# Designing an antibody against heat shock protein 15

The binder covers a mixed surface on heat shock protein 15 from Coprothermobacter. On one side, a helix exposes hydrophobic side chains among basic ones. On the other, strands and loops present a nonpolar turn, tyrosines and scattered charges.

Target: MRLDKFLKESGIIKRRTLAQRIIQAGYVKINGKLAKQSDPVKVDDMIEVDTPVAYTRYVVINVERPSKAELQERIKKTDDFS

Starting antibody Fv: VH: QVQLQQSGAELVRPGTSVKISCKASGYSFAYHKVGWVKQRPGHGLEWIGDILAAKGKINYNEKFKGKATLTADTSSSTAYMQLSSLTSEDSAVYFCATNVDDVVYWGQGTTLTVSS VL: DIQMTQSSSSFSVSLGDRTTITCKASEDIFPFEAWFQQKPGNAPRLLISGAIGFATGVPSRFSGSGSGKDYTLSITSLQTEDVATYYCQQVVGFQLTFGGGTKLEIK

Here is the predicted structure of the unmutated complex.
Amino acid sequence: MRLDKFLKESGIIKRRTLAQRIIQAGYVKINGKLAKQSDPVKVDDMIEVDTPVAYTRYVVINVERPSKAELQERIKKTDDFS
Amino acid sequence: QVQLQQSGAELVRPGTSVKISCKASGYSFAYHKVGWVKQRPGHGLEWIGDILAAKGKINYNEKFKGKATLTADTSSSTAYMQLSSLTSEDSAVYFCATNVDDVVYWGQGTTLTVSS
Amino acid sequence: DIQMTQSSSSFSVSLGDRTTITCKASEDIFPFEAWFQQKPGNAPRLLISGAIGFATGVPSRFSGSGSGKDYTLSITSLQTEDVATYYCQQVVGFQLTFGGGTKLEIK
């Protein structure tokens, strides 16, 4: 799945056009590397969203387009890293 | 519950330095940016910079490079801002702020008075 | 630096009226714009941002709009607790700037 679509469908970013702008601005990394809108997202990828106002980090659990019950399991937000 | 507690008001002489603290509680301090804002009467709000302790990433407003130094101590969940070579232009209220789950929390502010 | 200009420093507005506060950026900042409310003696409060939308607990009478360089904050049915100074902010790159502020007062 494309990164921009994944960010919108996972609920990380509300709108796909906003996701595209955030990726274009250079605020998103996949596995420590600067990301592009069309980059494939796969299970166990670490996604960092580092904007001027916030930093967040996610581990991808599920990339398929699930039923509504499965949307909450698509990503896991991480606060700790040892 | 997320809280930011700043150190108390400071009265200092020109040419000295001061270090203002911002103690965080109720969230994972290291993985959330702490930003700093200056407010003088009649001058509105000025962003000074921010620090992300976990990544060692610091951003400064160009106007405050050489004036402000941002540090953080993850063991005490405390962010610091040092202001150097103080002048009357540095007299202001200084706020720290953080964004936790899309909610912005502010410290109570620290009043700095630089007087001869 | 991207400059944020609020053309009015203050407004006097009647209770229950609609008011708008404008902010102009020196370059296209969409959607990296935000609005803050500040009452005397208090820290600022985030109201709206392009990235987040409405902050928690912001009444529905507040709305934001804009694109390119031009942004507005609207308050419908103004209430006494809306008396404050309002600041716009740009959050493009890692060099944030505020507008000069617009103070709302009740007639």
């Amino acid at each position: 799945m494309r990164l921009d679509k994944f960010l919108k469908e996972s609920g990380i970013i509300k709108r796909r056009t906003l996701a595209q702008r955030i990726i274009q601005a250079g605020y998103v990394k996949i596995n420590g590397k600067l990301a592009k809108q069309s980059d494939p997202v796969k299970v166990d990828d670490m996604i960092e969203v580092d904007t001027p106002v916030a930093y967040t980090r996610y581990v991808v659990i599920n990339v398929e387009r699930p039923s509504k019950a499965e949307l909450q399991e698509r990503i896991k937000k991480t606060d700790d890293f040892s | 519950q997320v809280q930011l507690q700043q150190s108390g008001a400071e009265l200092v002489r020109p040419g000295t330095s001061v270090k203002i603290s911002c103690k965080a509680s109720g969230y994972s301090f290291a993985y959330h940016k702490v930003g700093w804002v200056k407010q003088r009467p009649g001058h509105g709000l000025e962003w000074i910079g921010d620090i992300l302790a976990a990544k060692g990433k610091i951003n400064y407003n160009e106007k405050f490079k050489g004036k402000a130094t941002l540090t953080a101590d993850t063991s005490s969940s405390t962010a610091y801002m040092q202001l150097s070579s103080l002048t009357s232009e540095d007299s202001a209220v200084y706020f720290c702020a953080t964004n936790v789950d899309d909610v912005v929390y502010w410290g109570q502010g620290t009043t700095l008075t630089v007087s001869s | 630096d991207i400059q944020m200009t609020q053309s009015s420093s203050s407004f006097s507005v009647s209770l229950g009226d609609r008011t708008t506060i404008t902010c102009k950026a020196s370059e296209d900042i969409f959607p990296f714009e935000a609005w803050f409310q500040q009452k005397p003696g208090n820290a600022p409060r985030l109201l709206i941002s392009g990235a987040i939308g409405f902050a928690t607990g912001v009444p529905s009478r507040f709305s934001g709009s804009g694109s390119g360089k031009d942004y507005t904050l609207s308050i419908t049915s103004l209430q006494t607790e809306d008396v404050a100074t309002y600041y716009c902010q740009q959050v493009v790159g890692f060099q944030l700037t505020f507008g000069g502020g617009t103070k709302l007062e009740i007639k």

Numbering is sequential along each chain. Binder residues carry the label VH or VL, and unlabelled residues belong to the target. All complexes here are computed models, so every binding outcome is a prediction rather than a measurement.

In the starting design, our first lead, VH forms salt bridges with Glu48, Asp50 and Lys77, while VL covers the helix around Arg21 and the turn at Pro52.

## 1. VL F32R/V92A

VL F32R/V92A is predicted to diminish binding sharply. In the current lead, VL Phe32 rests against Arg21, Ile22 and Tyr27, while VL Val92 only grazes the target. The edited binder cannot be placed reliably, so its contacts are unknown. Replacing a ring with a positive charge beside Arg21 is a plausible cause, though the edits are not separated.

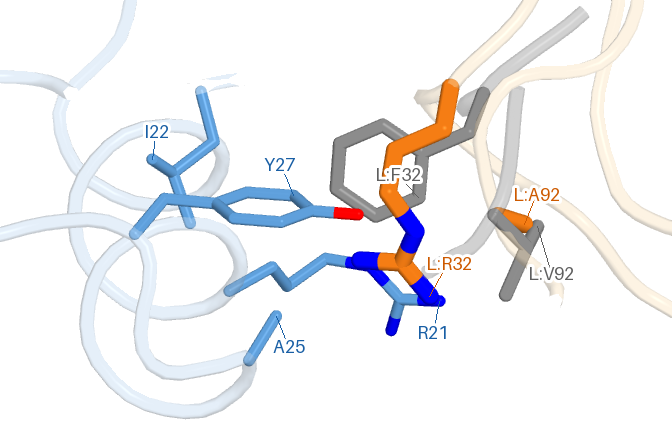
VL F32R/V92A near Arg21, Ile22, Ala25 and Tyr27, with old side chains gray, new ones orange and target residues blue. The close-ups each come from a single predicted structure, whose polar contacts are dashed; the text follows the consensus of the predictions, so the two can differ.

## 2. VH L52W and VL L96W

With VH L52W and VL L96W, predicted affinity decreases steeply. VH Leu52 lies against Tyr55 and VL Leu96 against Pro52, but the tryptophan version yields no dependable complex. One or both sites may lack room for so large a ring.

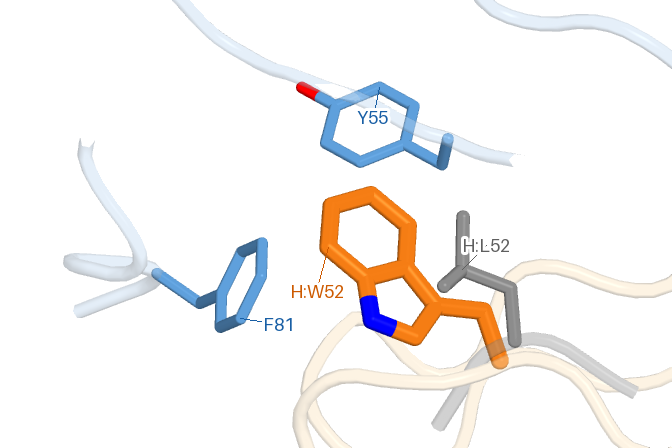
VH L52W with target Tyr55 and Phe81.

## 3. VH A54V and VL G93R

VH A54V with VL G93R comes out ahead in the prediction and becomes the current lead. VH Val54 reaches Tyr55, where alanine had no lasting contact, and VL Arg93 keeps glycine's backbone hydrogen bond to Tyr27. Nearby, VL Phe32 gains Leu18 and VL Phe94 gains Asp50, while VL Pro31 loses its helix contacts. Better coverage of Tyr55 may help, but neither edit can take sole credit.

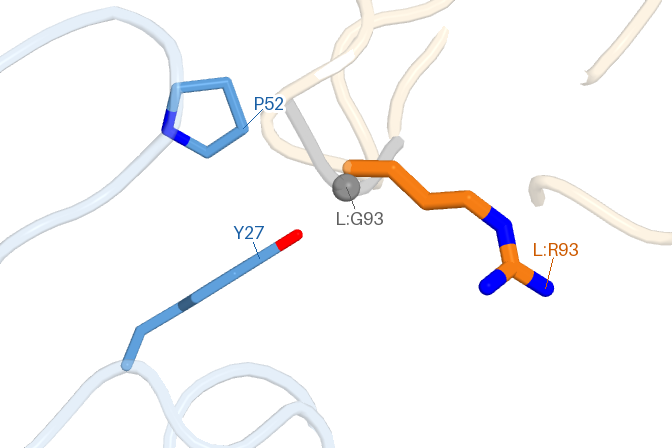
VL G93R with target Tyr27 and Pro52.

## 4. VH Y31F/D50E/L52F and VL I52W

The combination of VH Y31F/D50E/L52F and VL I52W is computed to be unfavorable. VH Phe31 retains Phe81 but loses Tyr55, which also slips away from VH Val54. VH Phe52 meets Tyr55 as leucine did, while VH Glu50 and VL Trp52 remain marginal. Looser packing around Tyr55 is a possible explanation.

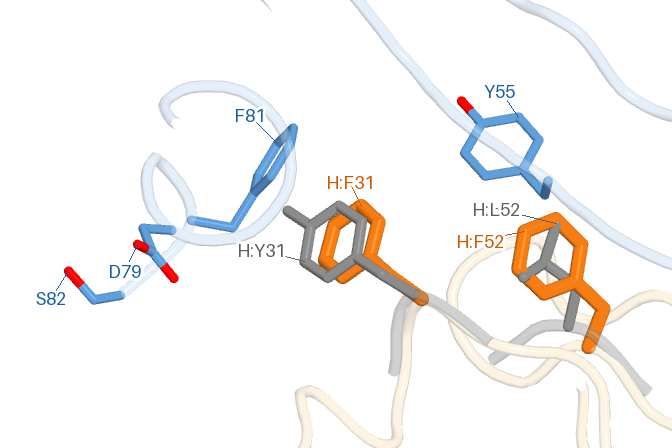
VH Y31F/L52F with target Tyr55, Asp79 and Phe81.

## 5. VL F30L

VL F30L leaves predicted affinity essentially unchanged, and the current lead stays. Both residues hydrogen-bond to Arg21 through their backbone, which probably explains why the ring is dispensable.

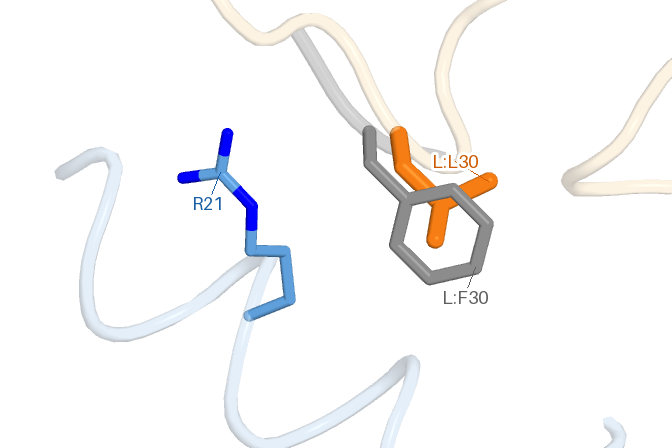
VL F30L with target Arg21.

## 6. VH Y31E/L52F and VL F30V/R93W

VH Y31E/L52F with VL F30V/R93W comes out far behind in the prediction. The binder sits differently on the target. VH Glu31 loses tyrosine's contacts with Tyr55 and Phe81, and VH Phe52 meets Leu34 instead of Tyr55. VL Val30 and VL Trp93 give up the backbone bonds to Arg21 and Tyr27, ending near Gly11 and on Leu18. Such a broad rearrangement cannot be traced to one edit.

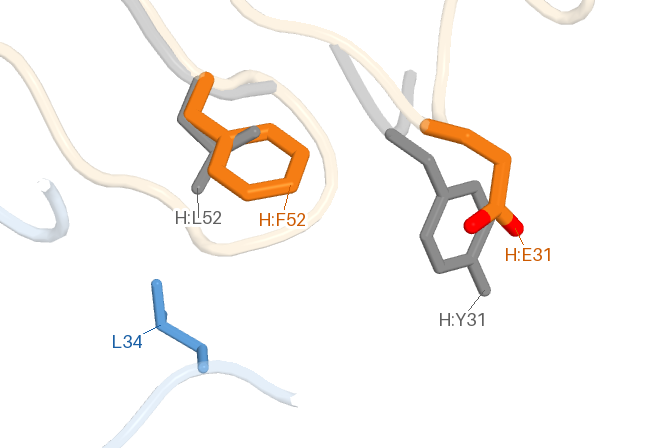
VH Y31E/L52F with target Leu34, the old binder overlaid on the new pose.

## 7. VL F94L

VL F94L is predicted to boost binding and is carried forward. Phenylalanine touched Tyr27, Asp50, Thr51 and Pro52, whereas leucine keeps only Pro52, and VL Pro31 regains Leu18. This edit stands alone, so it earns the credit. A smaller hydrophobic group may fit the turn more comfortably, a reminder that touching more residues need not mean fitting better.

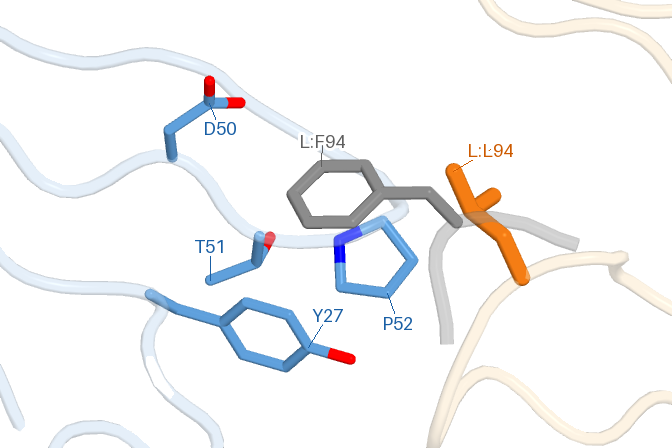
VL F94L with target Tyr27, Asp50, Thr51 and Pro52.

## 8. VH Y31K and VL P31L

Pairing VH Y31K with VL P31L is computed to be strongly unfavorable. VH Tyr31 leans on Arg57 and hydrogen-bonds to it, while lysine engages only Asp79 and Phe81. VL Leu31 adds contact with Arg15, but neighboring VL Phe30 loses its backbone bond to Arg21. Repulsion from Arg57 and the loss of proline's rigidity could each contribute.

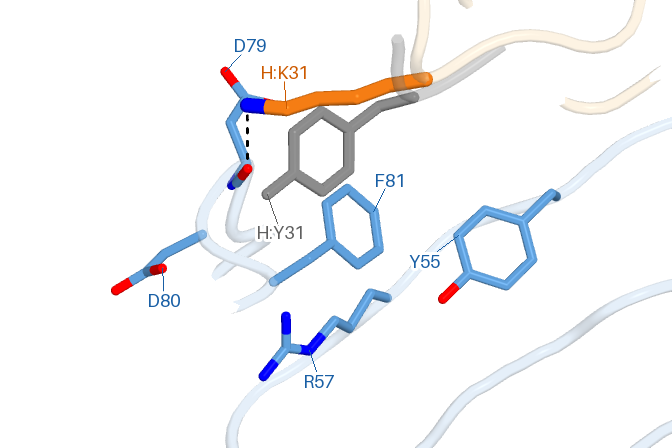
VH Y31K with target Tyr55, Arg57, Asp79 and Phe81.

## 9. VH D101R and VL V91A

VH D101R with VL V91A finishes about level in the prediction and is not kept. The salt bridge from VH Asp101 to Lys77 disappears, as does the backbone bond from VL Ile52 to Lys14. VL Ala91 scarcely reaches Val53, though VL Leu96 now covers it. The salt bridge may be worth little, as is common for charge pairs exposed to water.

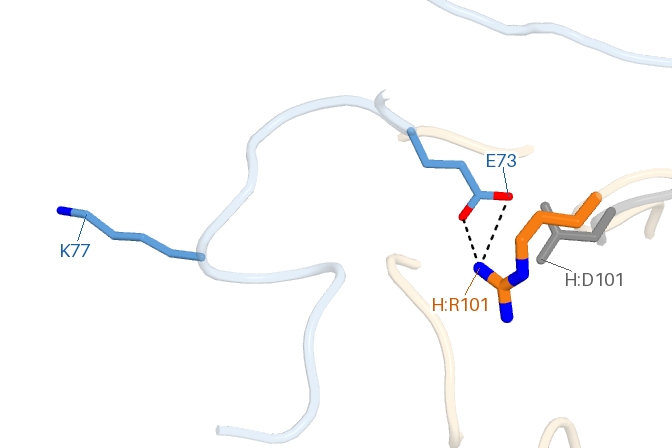
VH D101R with target Glu73 and Lys77.

## 10. VH Y31K and VL F30L/F32L/I52A

Under VH Y31K and VL F30L/F32L/I52A, predicted affinity decreases. VH Lys31 loses Arg57 and Asp79, and VL Leu32 holds Leu18 without reaching Arg21 or Ile22. The backbone bonds from VL positions 30 and 52 to Arg21 and Lys14 also vanish. Since VL F30L was neutral alone, suspicion falls mainly on the other edits.

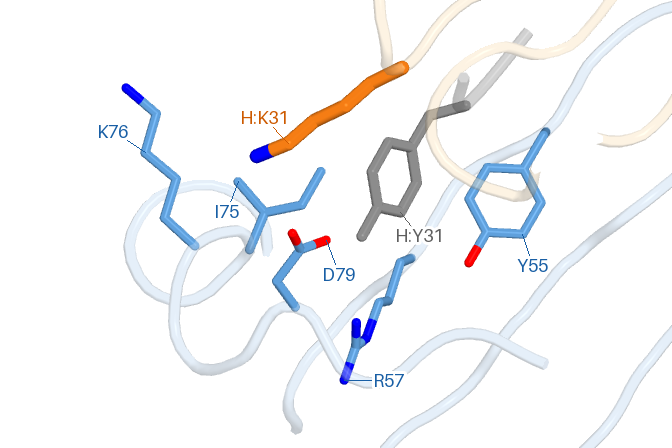
VH Y31K with target Tyr55, Arg57 and Asp79.

## 11. VL F30L

VL F30L, now on a lead containing VL Leu94, again makes no appreciable difference to predicted binding and is not adopted here. The backbone bond to Arg21 persists, as in design 5.

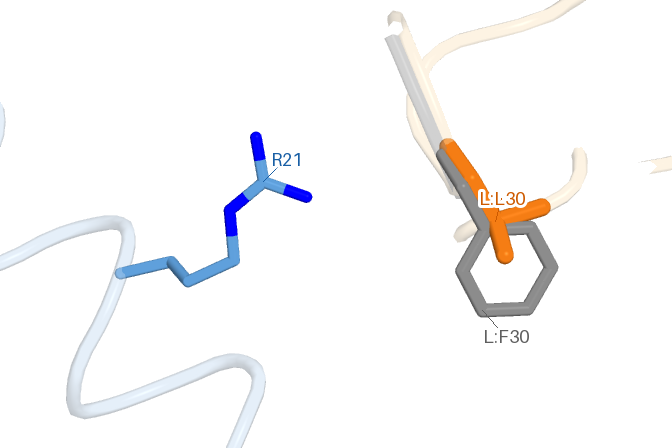
VL F30L beside target Arg21.

## 12. VH Y31S and VL I52E/V92Y/R93K

VH Y31S with VL I52E/V92Y/R93K roughly ties with the current lead in the prediction and is set aside. VH Ser31 gives up Arg57 but hydrogen-bonds to Asp79, and VL Glu52 loses the backbone bond to Lys14. VL Tyr92 preserves the backbone bond to Tyr27, while VL Lys93 is as peripheral as arginine was. New contacts, including VH Val54 against Phe81, may offset the losses.

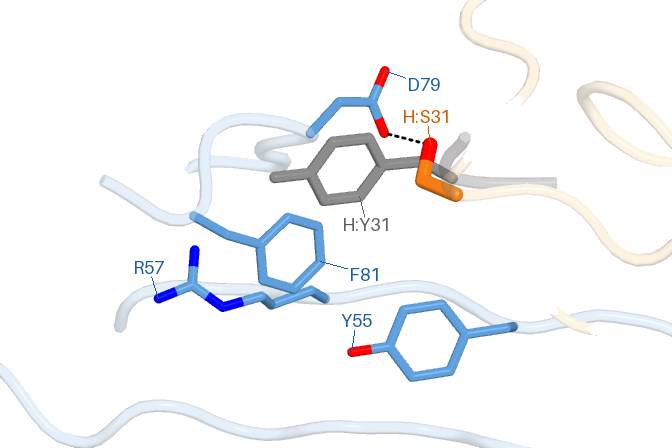
VH Y31S with target Tyr55, Arg57, Asp79 and Phe81.

## 13. VH K57R and VL F30L/V91T/V92Y

With VH K57R and VL F30L/V91T/V92Y, predicted affinity increases, and all four edits enter the current lead. Each position keeps its role: VH Arg57 pairs with Asp50, VL Thr91 sits against Val53, and the backbones of VL Leu30 and VL Tyr92 bond to Arg21 and Tyr27.

The new contacts arise nearby. VL Arg93 hydrogen-bonds to Tyr27 and the backbone of Ala25, and VL Leu96 reaches Val53. Together, the edits may seat the third VL binding loop more snugly.

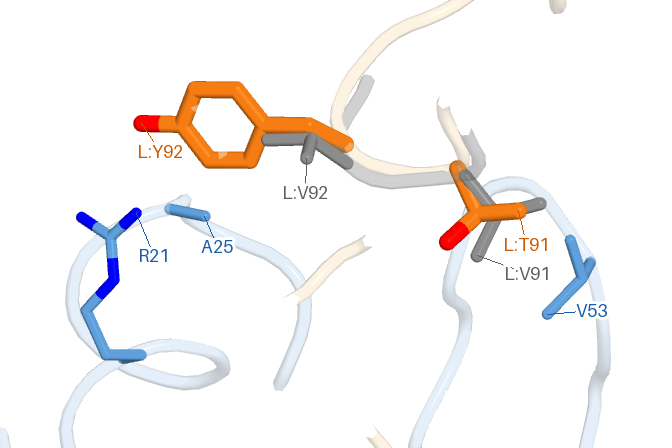
VL V91T/V92Y with target Arg21, Ala25 and Val53.

## 14. VH Y31D and VL G53D

VH Y31D plus VL G53D is computed to be about neutral, so the current lead stands. VH Asp31 trades tyrosine's contacts with Arg57, Thr78 and Asp79 for a salt bridge to Arg57. VL Asp53 touches Lys14 and pairs with Arg15, where glycine made no stable contact. However, the binder shifts, separating VH Ser28 from Asp79 and breaking the bridge from VH Asp101 to Lys77. Gains and losses appear to cancel.

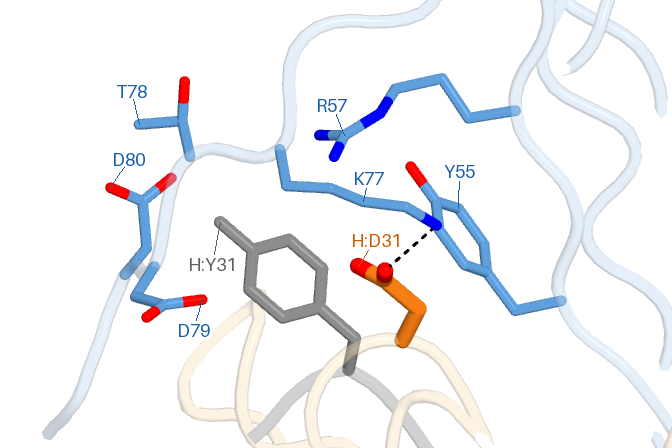
VH Y31D with target Arg57, Lys77, Thr78 and Asp79.

## 15. VL P31T/F32Y

VL P31T/F32Y comes out behind in the prediction. VL Thr31 only brushes Leu18, and VL Tyr32 keeps Leu18 and Ile22 but loses Arg21. Hydrogen bonds from VL Gly50 to Arg15 and from VL Arg93 to Ala25 and Tyr27 also go. Added polarity or a more flexible loop may suit this hydrophobic patch poorly.

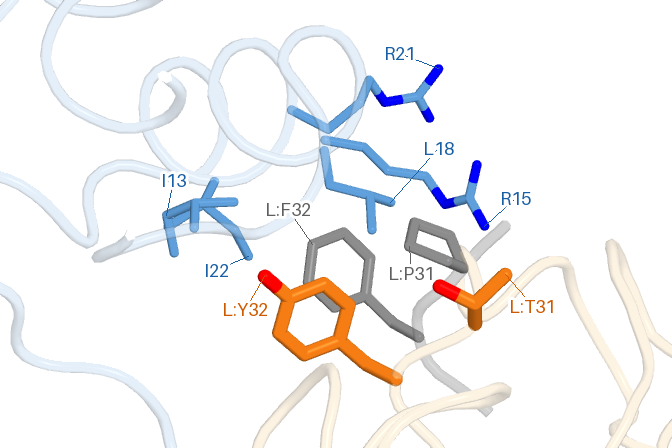
VL P31T/F32Y with target Arg15, Leu18, Arg21 and Ile22.

## 16. VH K33Y and VL L30Y/F32P/Y92F

VH K33Y with VL L30Y/F32P/Y92F is predicted to diminish binding. VH Lys33 paired with Asp50 and bonded to the backbone of Thr51, whereas tyrosine lies against Val53 and Ala54. VL Pro32 keeps only Leu18, VL Tyr30 touches Arg21 without the backbone bond, and VH Lys55 loses Glu48. The added packing, including VL Phe92 against Ala25, apparently cannot compensate.

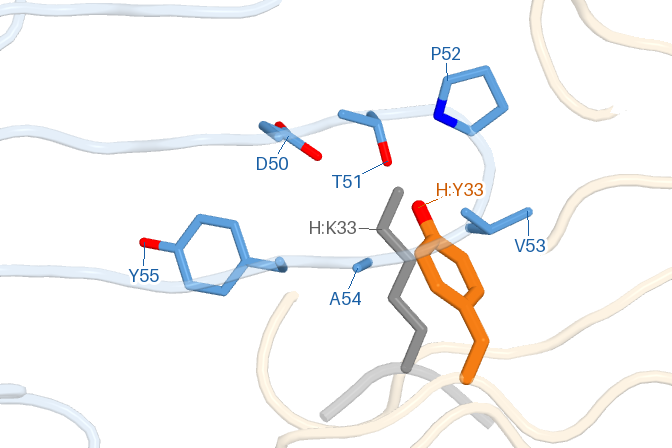
VH K33Y with target Asp50, Thr51, Val53 and Ala54.

## The resulting binder

Design 13 is the best overall, far ahead of the start in predicted binding. It carries VH A54V/K57R and VL F30L/V91T/V92Y/G93R/F94L, and its interface is modelled with confidence.

Final sequences: VH: QVQLQQSGAELVRPGTSVKISCKASGYSFAYHKVGWVKQRPGHGLEWIGDILAVKGRINYNEKFKGKATLTADTSSSTAYMQLSSLTSEDSAVYFCATNVDDVVYWGQGTTLTVSS VL: DIQMTQSSSSFSVSLGDRTTITCKASEDILPFEAWFQQKPGNAPRLLISGAIGFATGVPSRFSGSGSGKDYTLSITSLQTEDVATYYCQQTYRLQLTFGGGTKLEIK

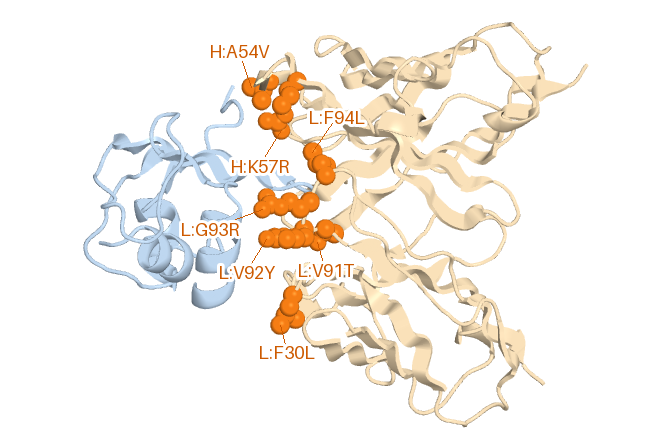
The final complex, with the target pale blue, the binder pale orange and side chains that differ from the start as orange spheres.

## What this target wants

At the helix, the predictions favor keeping VL Pro31 and VL Phe32, a rigid, nonpolar pair covering Leu18, Arg21 and Ile22. Every design altering either falls behind, although none tests them singly. At Pro52, leucine is preferred to phenylalanine at VL 94, the only gain traced to a single edit. VL 30 and VL 92 bond through their backbones and accept some variation, while VL Arg93 can add hydrogen bonds.

Across the strands, the favored designs place positive side chains at VH 33, VH 55 and VH 57, opposite Asp50 and Glu48, and modest aliphatic ones at VH 52 and VH 54, against Tyr55. VH 31 suits tyrosine, with serine or aspartate tolerated in the combinations tried.

Judging from grouped edits, the predictions discourage lysine at VH 31, large rings at VH 52, removal of VH Lys33, and charged or smaller replacements for VL Phe32.